# Side-chain changes in an antibody Fv modelled against ribosome-binding factor A

The starting design is an antibody Fv modelled on ribosome-binding factor A from Bacillota. Its heavy chain lies across target helices, while its light chain reaches toward neighbouring strands and loops. All structures and binding effects described here are computed, not measured.

Target: MSNNKIQRINSELEKQISYVINYGLKDPRTQGGMISVLRVNAATDLKTAKVYLSFLNVEDPKETLKAIRSAAGFIKNELKHRMDIRNIPDLTFVLDDSIEYGMKITDIINKLNITDDKNED

Starting design: VH: QVQLVQSGAEVKKPGASVKVSCKASGYTFTRYVIHWVRQAPGQGLEWMGRIFLIYGTIKYAPRLQDRVTMTRDTSTSTVYMELSSLRSEDTAVYYCARLDYNESNDYWGQGTTVTVSS VL: DVVMTQSPLSLPVTLGQPASISCKSSQSLSNGYGTAKLHWFQQRPGQSPRRLIYKVSNRDSGVPDRFSGSGSGTDFTLKISRVEAEDVGVYYCMQEGQGPSTFGQGTRLEIK

Computed backbone of the complex, before any changes:
Amino acid sequence: MSNNKIQRINSELEKQISYVINYGLKDPRTQGGMISVLRVNAATDLKTAKVYLSFLNVEDPKETLKAIRSAAGFIKNELKHRMDIRNIPDLTFVLDDSIEYGMKITDIINKLNITDDKNED
Amino acid sequence: QVQLVQSGAEVKKPGASVKVSCKASGYTFTRYVIHWVRQAPGQGLEWMGRIFLIYGTIKYAPRLQDRVTMTRDTSTSTVYMELSSLRSEDTAVYYCARLDYNESNDYWGQGTTVTVSS
Amino acid sequence: DVVMTQSPLSLPVTLGQPASISCKSSQSLSNGYGTAKLHWFQQRPGQSPRRLIYKVSNRDSGVPDRFSGSGSGTDFTLKISRVEAEDVGVYYCMQEGQGPSTFGQGTRLEIK
Repeated sequence: MSNNKIQRINSELEKQISYVINYGLKDPRTQGGMISVLRVNAATDLKTAKVYLSFLNVEDPKETLKAIRSAAGFIKNELKHRMDIRNIPDLTFVLDDSIEYGMKITDIINKLNITDDKNED
Repeated sequence: QVQLVQSGAEVKKPGASVKVSCKASGYTFTRYVIHWVRQAPGQGLEWMGRIFLIYGTIKYAPRLQDRVTMTRDTSTSTVYMELSSLRSEDTAVYYCARLDYNESNDYWGQGTTVTVSS
Repeated sequence: DVVMTQSPLSLPVTLGQPASISCKSSQSLSNGYGTAKLHWFQQRPGQSPRRLIYKVSNRDSGVPDRFSGSGSGTDFTLKISRVEAEDVGVYYCMQEGQGPSTFGQGTRLEIK
């Protein structure tokens, strides 16, 4: 599968998974705070996809993640009805990799401004 | 063509209940969320709650959760909002709306005026 | 509950001039990487509300391009680049995804 096609699928998975998480889950552990889907990384054969989550103002992140993981089958089944692709991948939910990526970008920007820091000596 | 058509105006006494209907057409009813929003005379918009129709997943505004009930009838493509123990402060126009943040269109009912007076 | 605070509450504008409406939330609506579920609505006199902008900056279909949205975290802005007579009405911001959804108190835009 081409990189352009997989990126379009990842983008659509991100939208639809976010919708189902926001509106469709009943588990009380998913009802507090905000759950964001940061990115989706589907395998090229569409058998599996890794879904990267970020939480904001969530009381117990481990329990919220456990609840979302327990709902993976429900989410996949709903995606079959919402998406126009032949195969919906099995979903694996992981927390917080994008914060680490964002910190790396911030560090690069800060290093480009090192001369400003030295001027305060 | 997506339409949301609400039931007609109601006049109620304090302590009574009102049930407003919102009939949907022109789309797959069960795949969307319907929000309920009210507006008292001269006041701003107040979110009352929402219902995700395929699974009946509901969130109510905490101020109203003891008095509001949202239900659906998938066979008639209709959502209901029932507000009990009415007070004069509940006098408002009540709207149903489909407000999908993945799509570039919103749809609102025409509004239902509920007047609560002695 | 997240409190949404709009300013100004009353906005008289000369026809053809720009207008700007601020919306501030009591809690962050984004973690710095994603787009907040922050929406803007217009209510013309005697009409149902209409969404103009969804998720901070996406214009709804049929909304003129003179309307734009921006912001992140707790600070969000709706801008009208050139106000027209048909823009008279009340503008609301709304957040969803942080507990119960909440509206700002509204900004009345009028032509002076």

Binder residues carry H: for the heavy chain or L: for the light chain, and target residues have no prefix. Numbering runs sequentially along each chain.

Target Y19 and Y23 sit among the heavy-chain loops, touching H:F52 and H:Y101. To one side, H:R31 and H:Y55 meet E78. To the other, the light chain contacts M34, N57 and I99.

## Aromatic contacts and the CDR-H3 loop

The first variant combines H:Y55W and H:Y101L. H:Y55 rests against F74 and E78, hydrogen-bonding to E78 and, through its backbone, to K26. H:Y101 touches Y19 and Y23 and bonds to the S18 backbone. Predicted binding is about unchanged, so the start remains the running best. Tryptophan keeps the F74 and E78 contacts, while leucine lies against N22 and Y23. Lost contacts with Y19 and H81 may be offset by new ones with N22, which L:K37 also reaches.

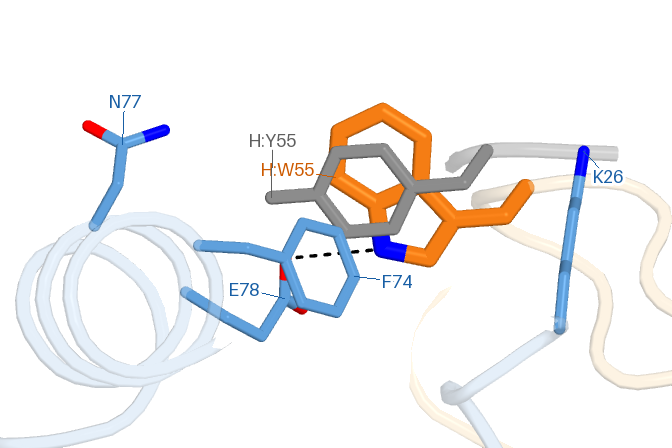
H:Y55W near K26, F74, N77 and E78, with the old side chain gray, the new one orange and target residues blue. These views use one predicted model apiece and draw its polar contacts as dashes; a bond that most other predictions lack is treated as absent in the text.

L:Y33H replaces a tyrosine that lies against I99 and G102. The variant is level with the start by the score and is not kept. Histidine still reaches I99, suggesting that a smaller ring can do much the same job in this setting.

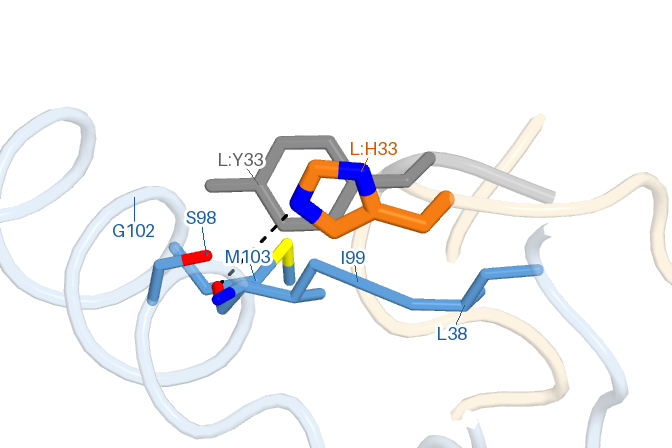
L:Y33H with L38, I99 and G102.

H:N102L changes an asparagine that touches K15 and hydrogen-bonds to its backbone. The mutation is predicted to strengthen binding and enters the running best. Leucine contacts both K15 and Y19, plausibly covering the lysine's hydrocarbon stem and the tyrosine ring better than a polar amide does. Elsewhere, H:Y101 loses its S18 bond and most of its Y23 contact, while L:N31 and L:Y33 gain bonds to the backbones of F55 and D97, respectively.

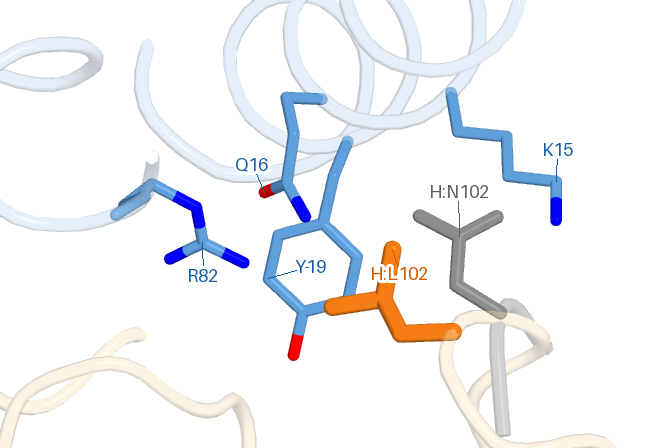
H:N102L beside K15, Q16 and Y19.

## CDR-H2 at the target's tyrosine pair

H:F52L removes a ring that sits against Y19, Y23 and G24. By the score, the result is inferior to the running best. Leucine retains only Y23, and L:Y33 lets go of D97. Hydrophobicity alone seems insufficient here, where a broad, flat ring can span both tyrosines.

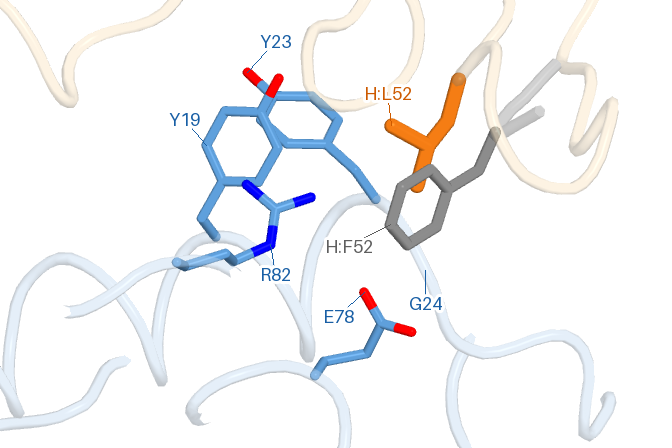
H:F52L beside Y19, Y23 and G24.

The next variant changes the same ring with H:F52V and adds H:D100A, trimming an aspartate that touches Y19. Binding is predicted to weaken greatly, and the Fv cannot be placed reliably, so its new contacts are unknown. Shortening two neighbours of Y19 probably leaves that ring poorly covered, though their separate effects are unresolved.

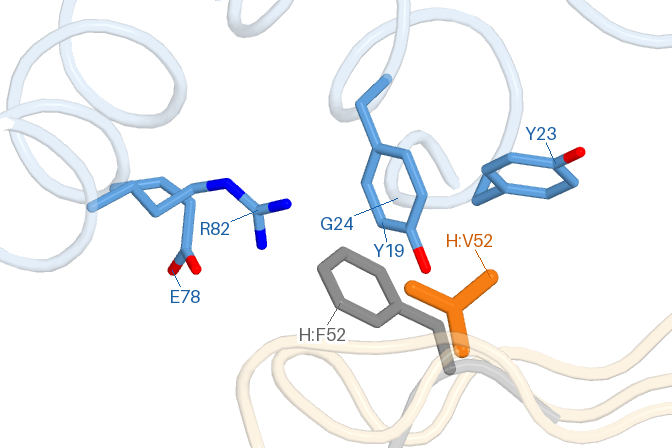
H:F52V overlaid on the earlier design's pose, near Y19, Y23 and G24.

## CDR-L1 and CDR-H3

L:N31E comes paired with L:Y33H. In the running best, L:N31 touches L56 and hydrogen-bonds to S54 and the F55 backbone. L:Y33 lies against L38, S54, D97 and I99 and bonds to the backbone from D97 through E100. This pair is predicted to weaken binding. Glutamate bonds to S36 instead, and histidine keeps only L38. Since L:Y33H alone is neutral in the starting design, either the glutamate is costly or the tyrosine matters more with its wider contacts.

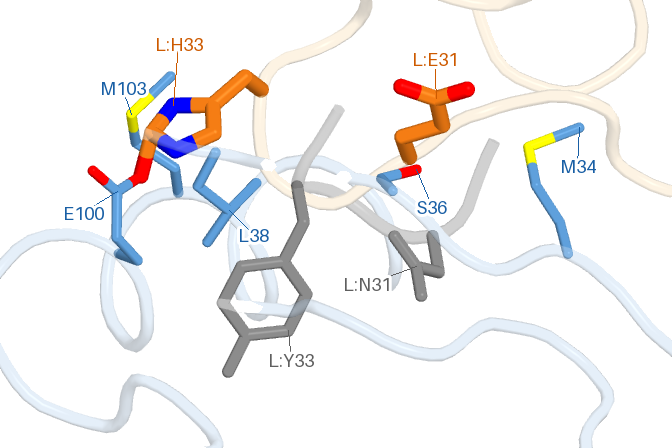
L:N31E and L:Y33H near S36, L38 and E100, with the previous binder overlaid on the variant's pose.

H:L102K and L:Y33K put lysines in place of the leucine on K15 and Y19 and the tyrosine beside L38 and I99. The variant is far inferior by the score, and no dependable pose emerges. Positive charge next to K15 may be repelled, and losing the light-chain ring may add to the cost.

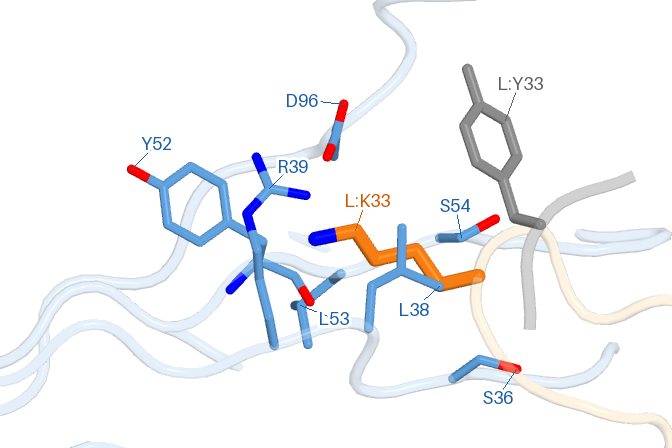
L:Y33K overlaid on the earlier design's pose, near L38, R39 and S54.

H:Y101W and L:S28Y enlarge two side chains. At this stage H:Y101 only grazes Y23, and L:S28 scarcely reaches L56 and N57. Together they are predicted to strengthen binding, and both join H:N102L in the running best. Tryptophan spreads over K15, S18 and Y19, while the new tyrosine leans on L56 and bonds to N57 through its backbone. Filling loosely occupied space probably outweighs the contacts L:Y33 loses with L38 and D97, but neither mutation can be credited alone.

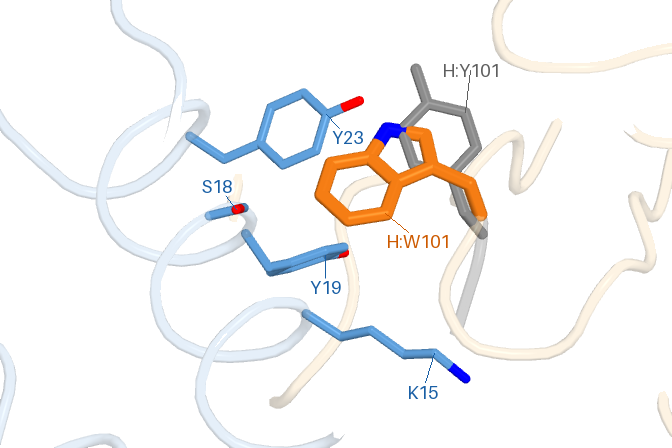
H:Y101W with K15, S18, Y19 and Y23.

## The heavy chain along the helices

H:F52I and H:W101E replace the ring on Y19, Y23 and G24 and the ring on K15, S18 and Y19. A large weakening of binding is predicted. Isoleucine holds only Y23, and glutamate just brushes N22. H:R31 loses E78, H81 and R82 while gaining a backbone bond to Y19, and H:Y55 picks up Y23 and G24. The rearranged contacts apparently cannot replace the aromatic cover around Y19.

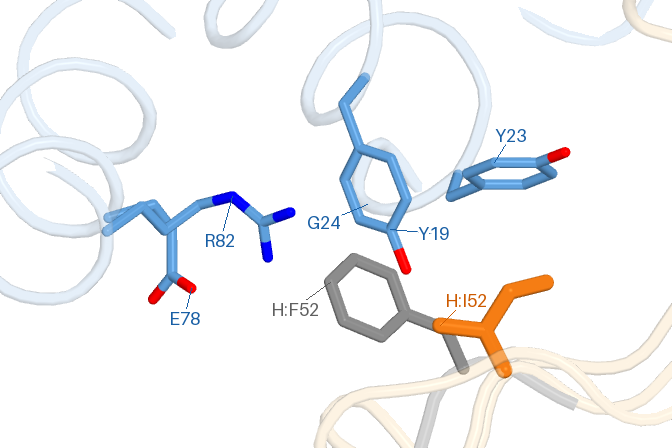
H:F52I among Y19, Y23, G24 and E78.

H:R50V and H:D100F alter an arginine that touches Y23 and bonds to the N22 backbone, and the aspartate beside Y19. The score places this variant far below the running best, and its position on the target is uncertain. Valine cannot supply the arginine's side-chain hydrogen bond, and phenylalanine may crowd Y19. Either could contribute.

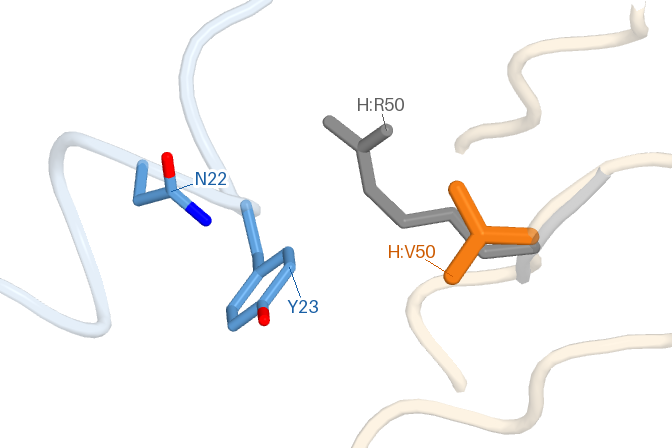
H:R50V overlaid on the earlier design's pose, beside N22 and Y23.

Next come H:R31D and H:W101Q. The arginine forms a salt bridge with E78, touches H81 and bonds to R82 through its backbone, while the tryptophan covers K15, S18 and Y19. The combination is predicted to weaken binding sharply. The Fv shifts, with aspartate forming a salt bridge to R86 and glutamine hardly reaching D84. Giving up the ring and the E78 pairing together may loosen the original placement.

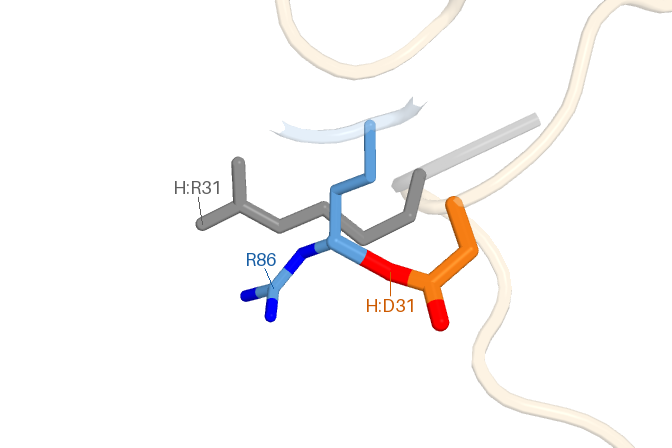
H:R31D near R86, with the previous binder overlaid on the variant's pose.

H:R31D appears again, now with H:I54S. The arginine contacts E78, H81 and R82 as before, and the isoleucine has no consistent target partner. This variant is superior by the score, and both mutations are carried forward. Aspartate rests against R82 and keeps the backbone bond, while serine hydrogen-bonds to E78. H:F52 also reaches E78, H:Y55 trades E78 for packing against K26, and H:T57 bonds to the G24 backbone. Serine may replace the arginine as a polar partner for E78, letting a negative charge sit near R82. The two H:R31D variants show why a mutation cannot be judged from one pairing.

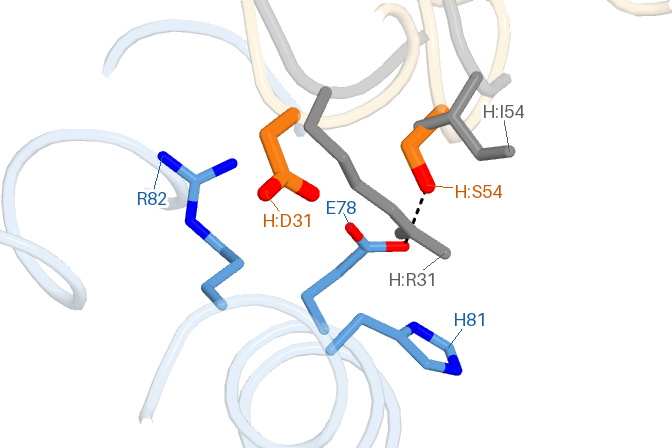
H:R31D and H:I54S with E78, H81 and R82.

## CDR-H2 and CDR-L3

H:F52R exchanges the ring now touching Y19, Y23, G24 and E78 for a long, charged side chain. It is predicted to weaken binding severely, leaving no trustworthy pose. Although E78 offers an opposite charge nearby, the site seems to prefer a flat, nonpolar surface, consistent with the leucine, valine and isoleucine variants.

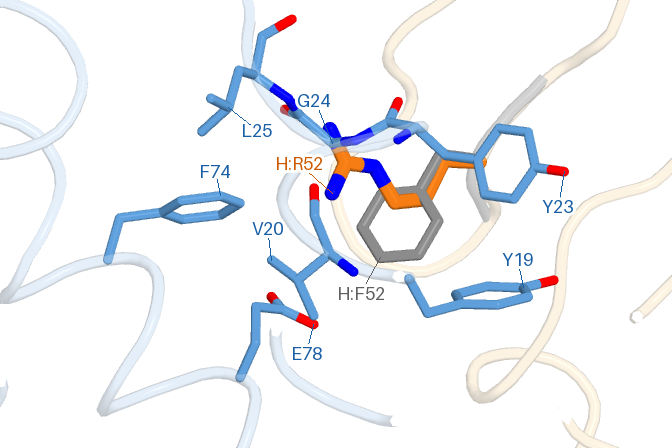
H:F52R overlaid on the earlier design's pose, among Y19, Y23, F74 and E78.

H:S54I and L:G97Y remove the serine's bond to E78 and add a ring where glycine lightly touches N22 and G33. By the score the pair is greatly inferior, and its contacts cannot be assigned with confidence. Earlier designs accommodate H:I54, so crowding by the tyrosine is a reasonable suspicion, but the lost hydrogen bond may also matter.

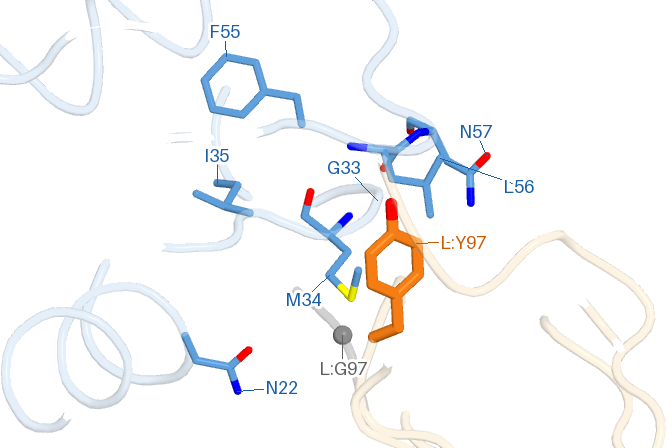
L:G97Y overlaid on the earlier design's pose, near N22, G33 and M34.

H:K59T is combined with L:Q98Y. The lysine hydrogen-bonds to Q31. The glutamine nestles against T30 through G33 and I35, bonding to the backbones of I21, T30 and G33. Predicted binding weakens, and the running best stands. Threonine makes no lasting contact, while tyrosine touches G33, M34 and N57 and bonds to N57. L:Q27 gains a bond to N57 as L:Y28 loses one. These contacts probably fail to repay the loss of the polar network around Q31.

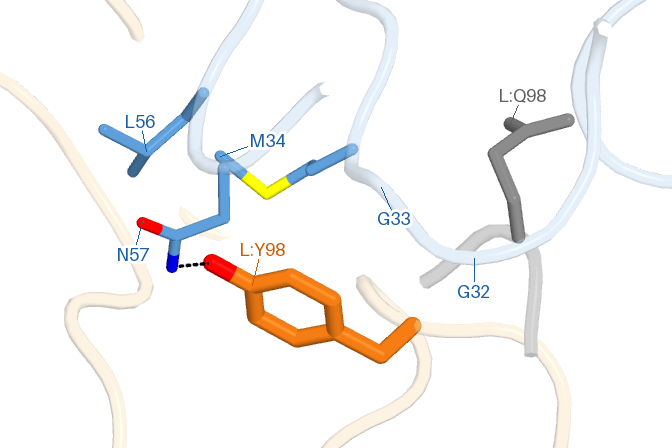
L:Q98Y near G33, M34 and N57, with the previous binder overlaid on the variant's pose.

## The whole interface

The overall best design carries H:R31D, H:I54S, H:Y101W, H:N102L and L:S28Y. It is far superior to the start by the score, and its interface is modelled with confidence.

Final design: VH: QVQLVQSGAEVKKPGASVKVSCKASGYTFTDYVIHWVRQAPGQGLEWMGRIFLSYGTIKYAPRLQDRVTMTRDTSTSTVYMELSSLRSEDTAVYYCARLDWLESNDYWGQGTTVTVSS VL: DVVMTQSPLSLPVTLGQPASISCKSSQYLSNGYGTAKLHWFQQRPGQSPRRLIYKVSNRDSGVPDRFSGSGSGTDFTLKISRVEAEDVGVYYCMQEGQGPSTFGQGTRLEIK

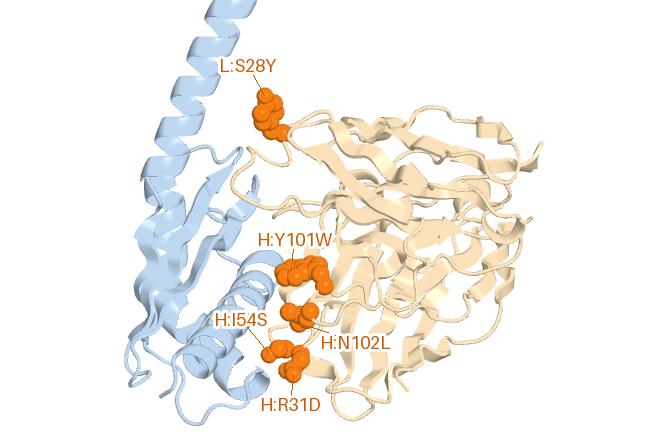
The final complex, with the target pale blue, the binder pale orange and side chains that differ from the start as orange spheres.

The predictions favor broad aromatic and nonpolar cover over Y19, Y23 and the stem of K15. Single mutations support H:F52 and H:L102, while H:W101 is supported only together with L:Y28, which covers L56. Around this core, paired mutations favor polar partners: a small hydrogen-bond donor at H:S54 for E78, accompanied by H:D31 beside R82, and H:K59 with L:Q98 along the loop containing Q31.

The predictions disfavor aliphatic or positively charged replacements for H:F52. On the less direct evidence of combinations, they also disfavor glutamate or glutamine replacing H:W101, lysines replacing H:L102 and L:Y33, glutamate at L:N31, a bulky ring at L:G97, and nonpolar replacements for H:R50 and H:D100.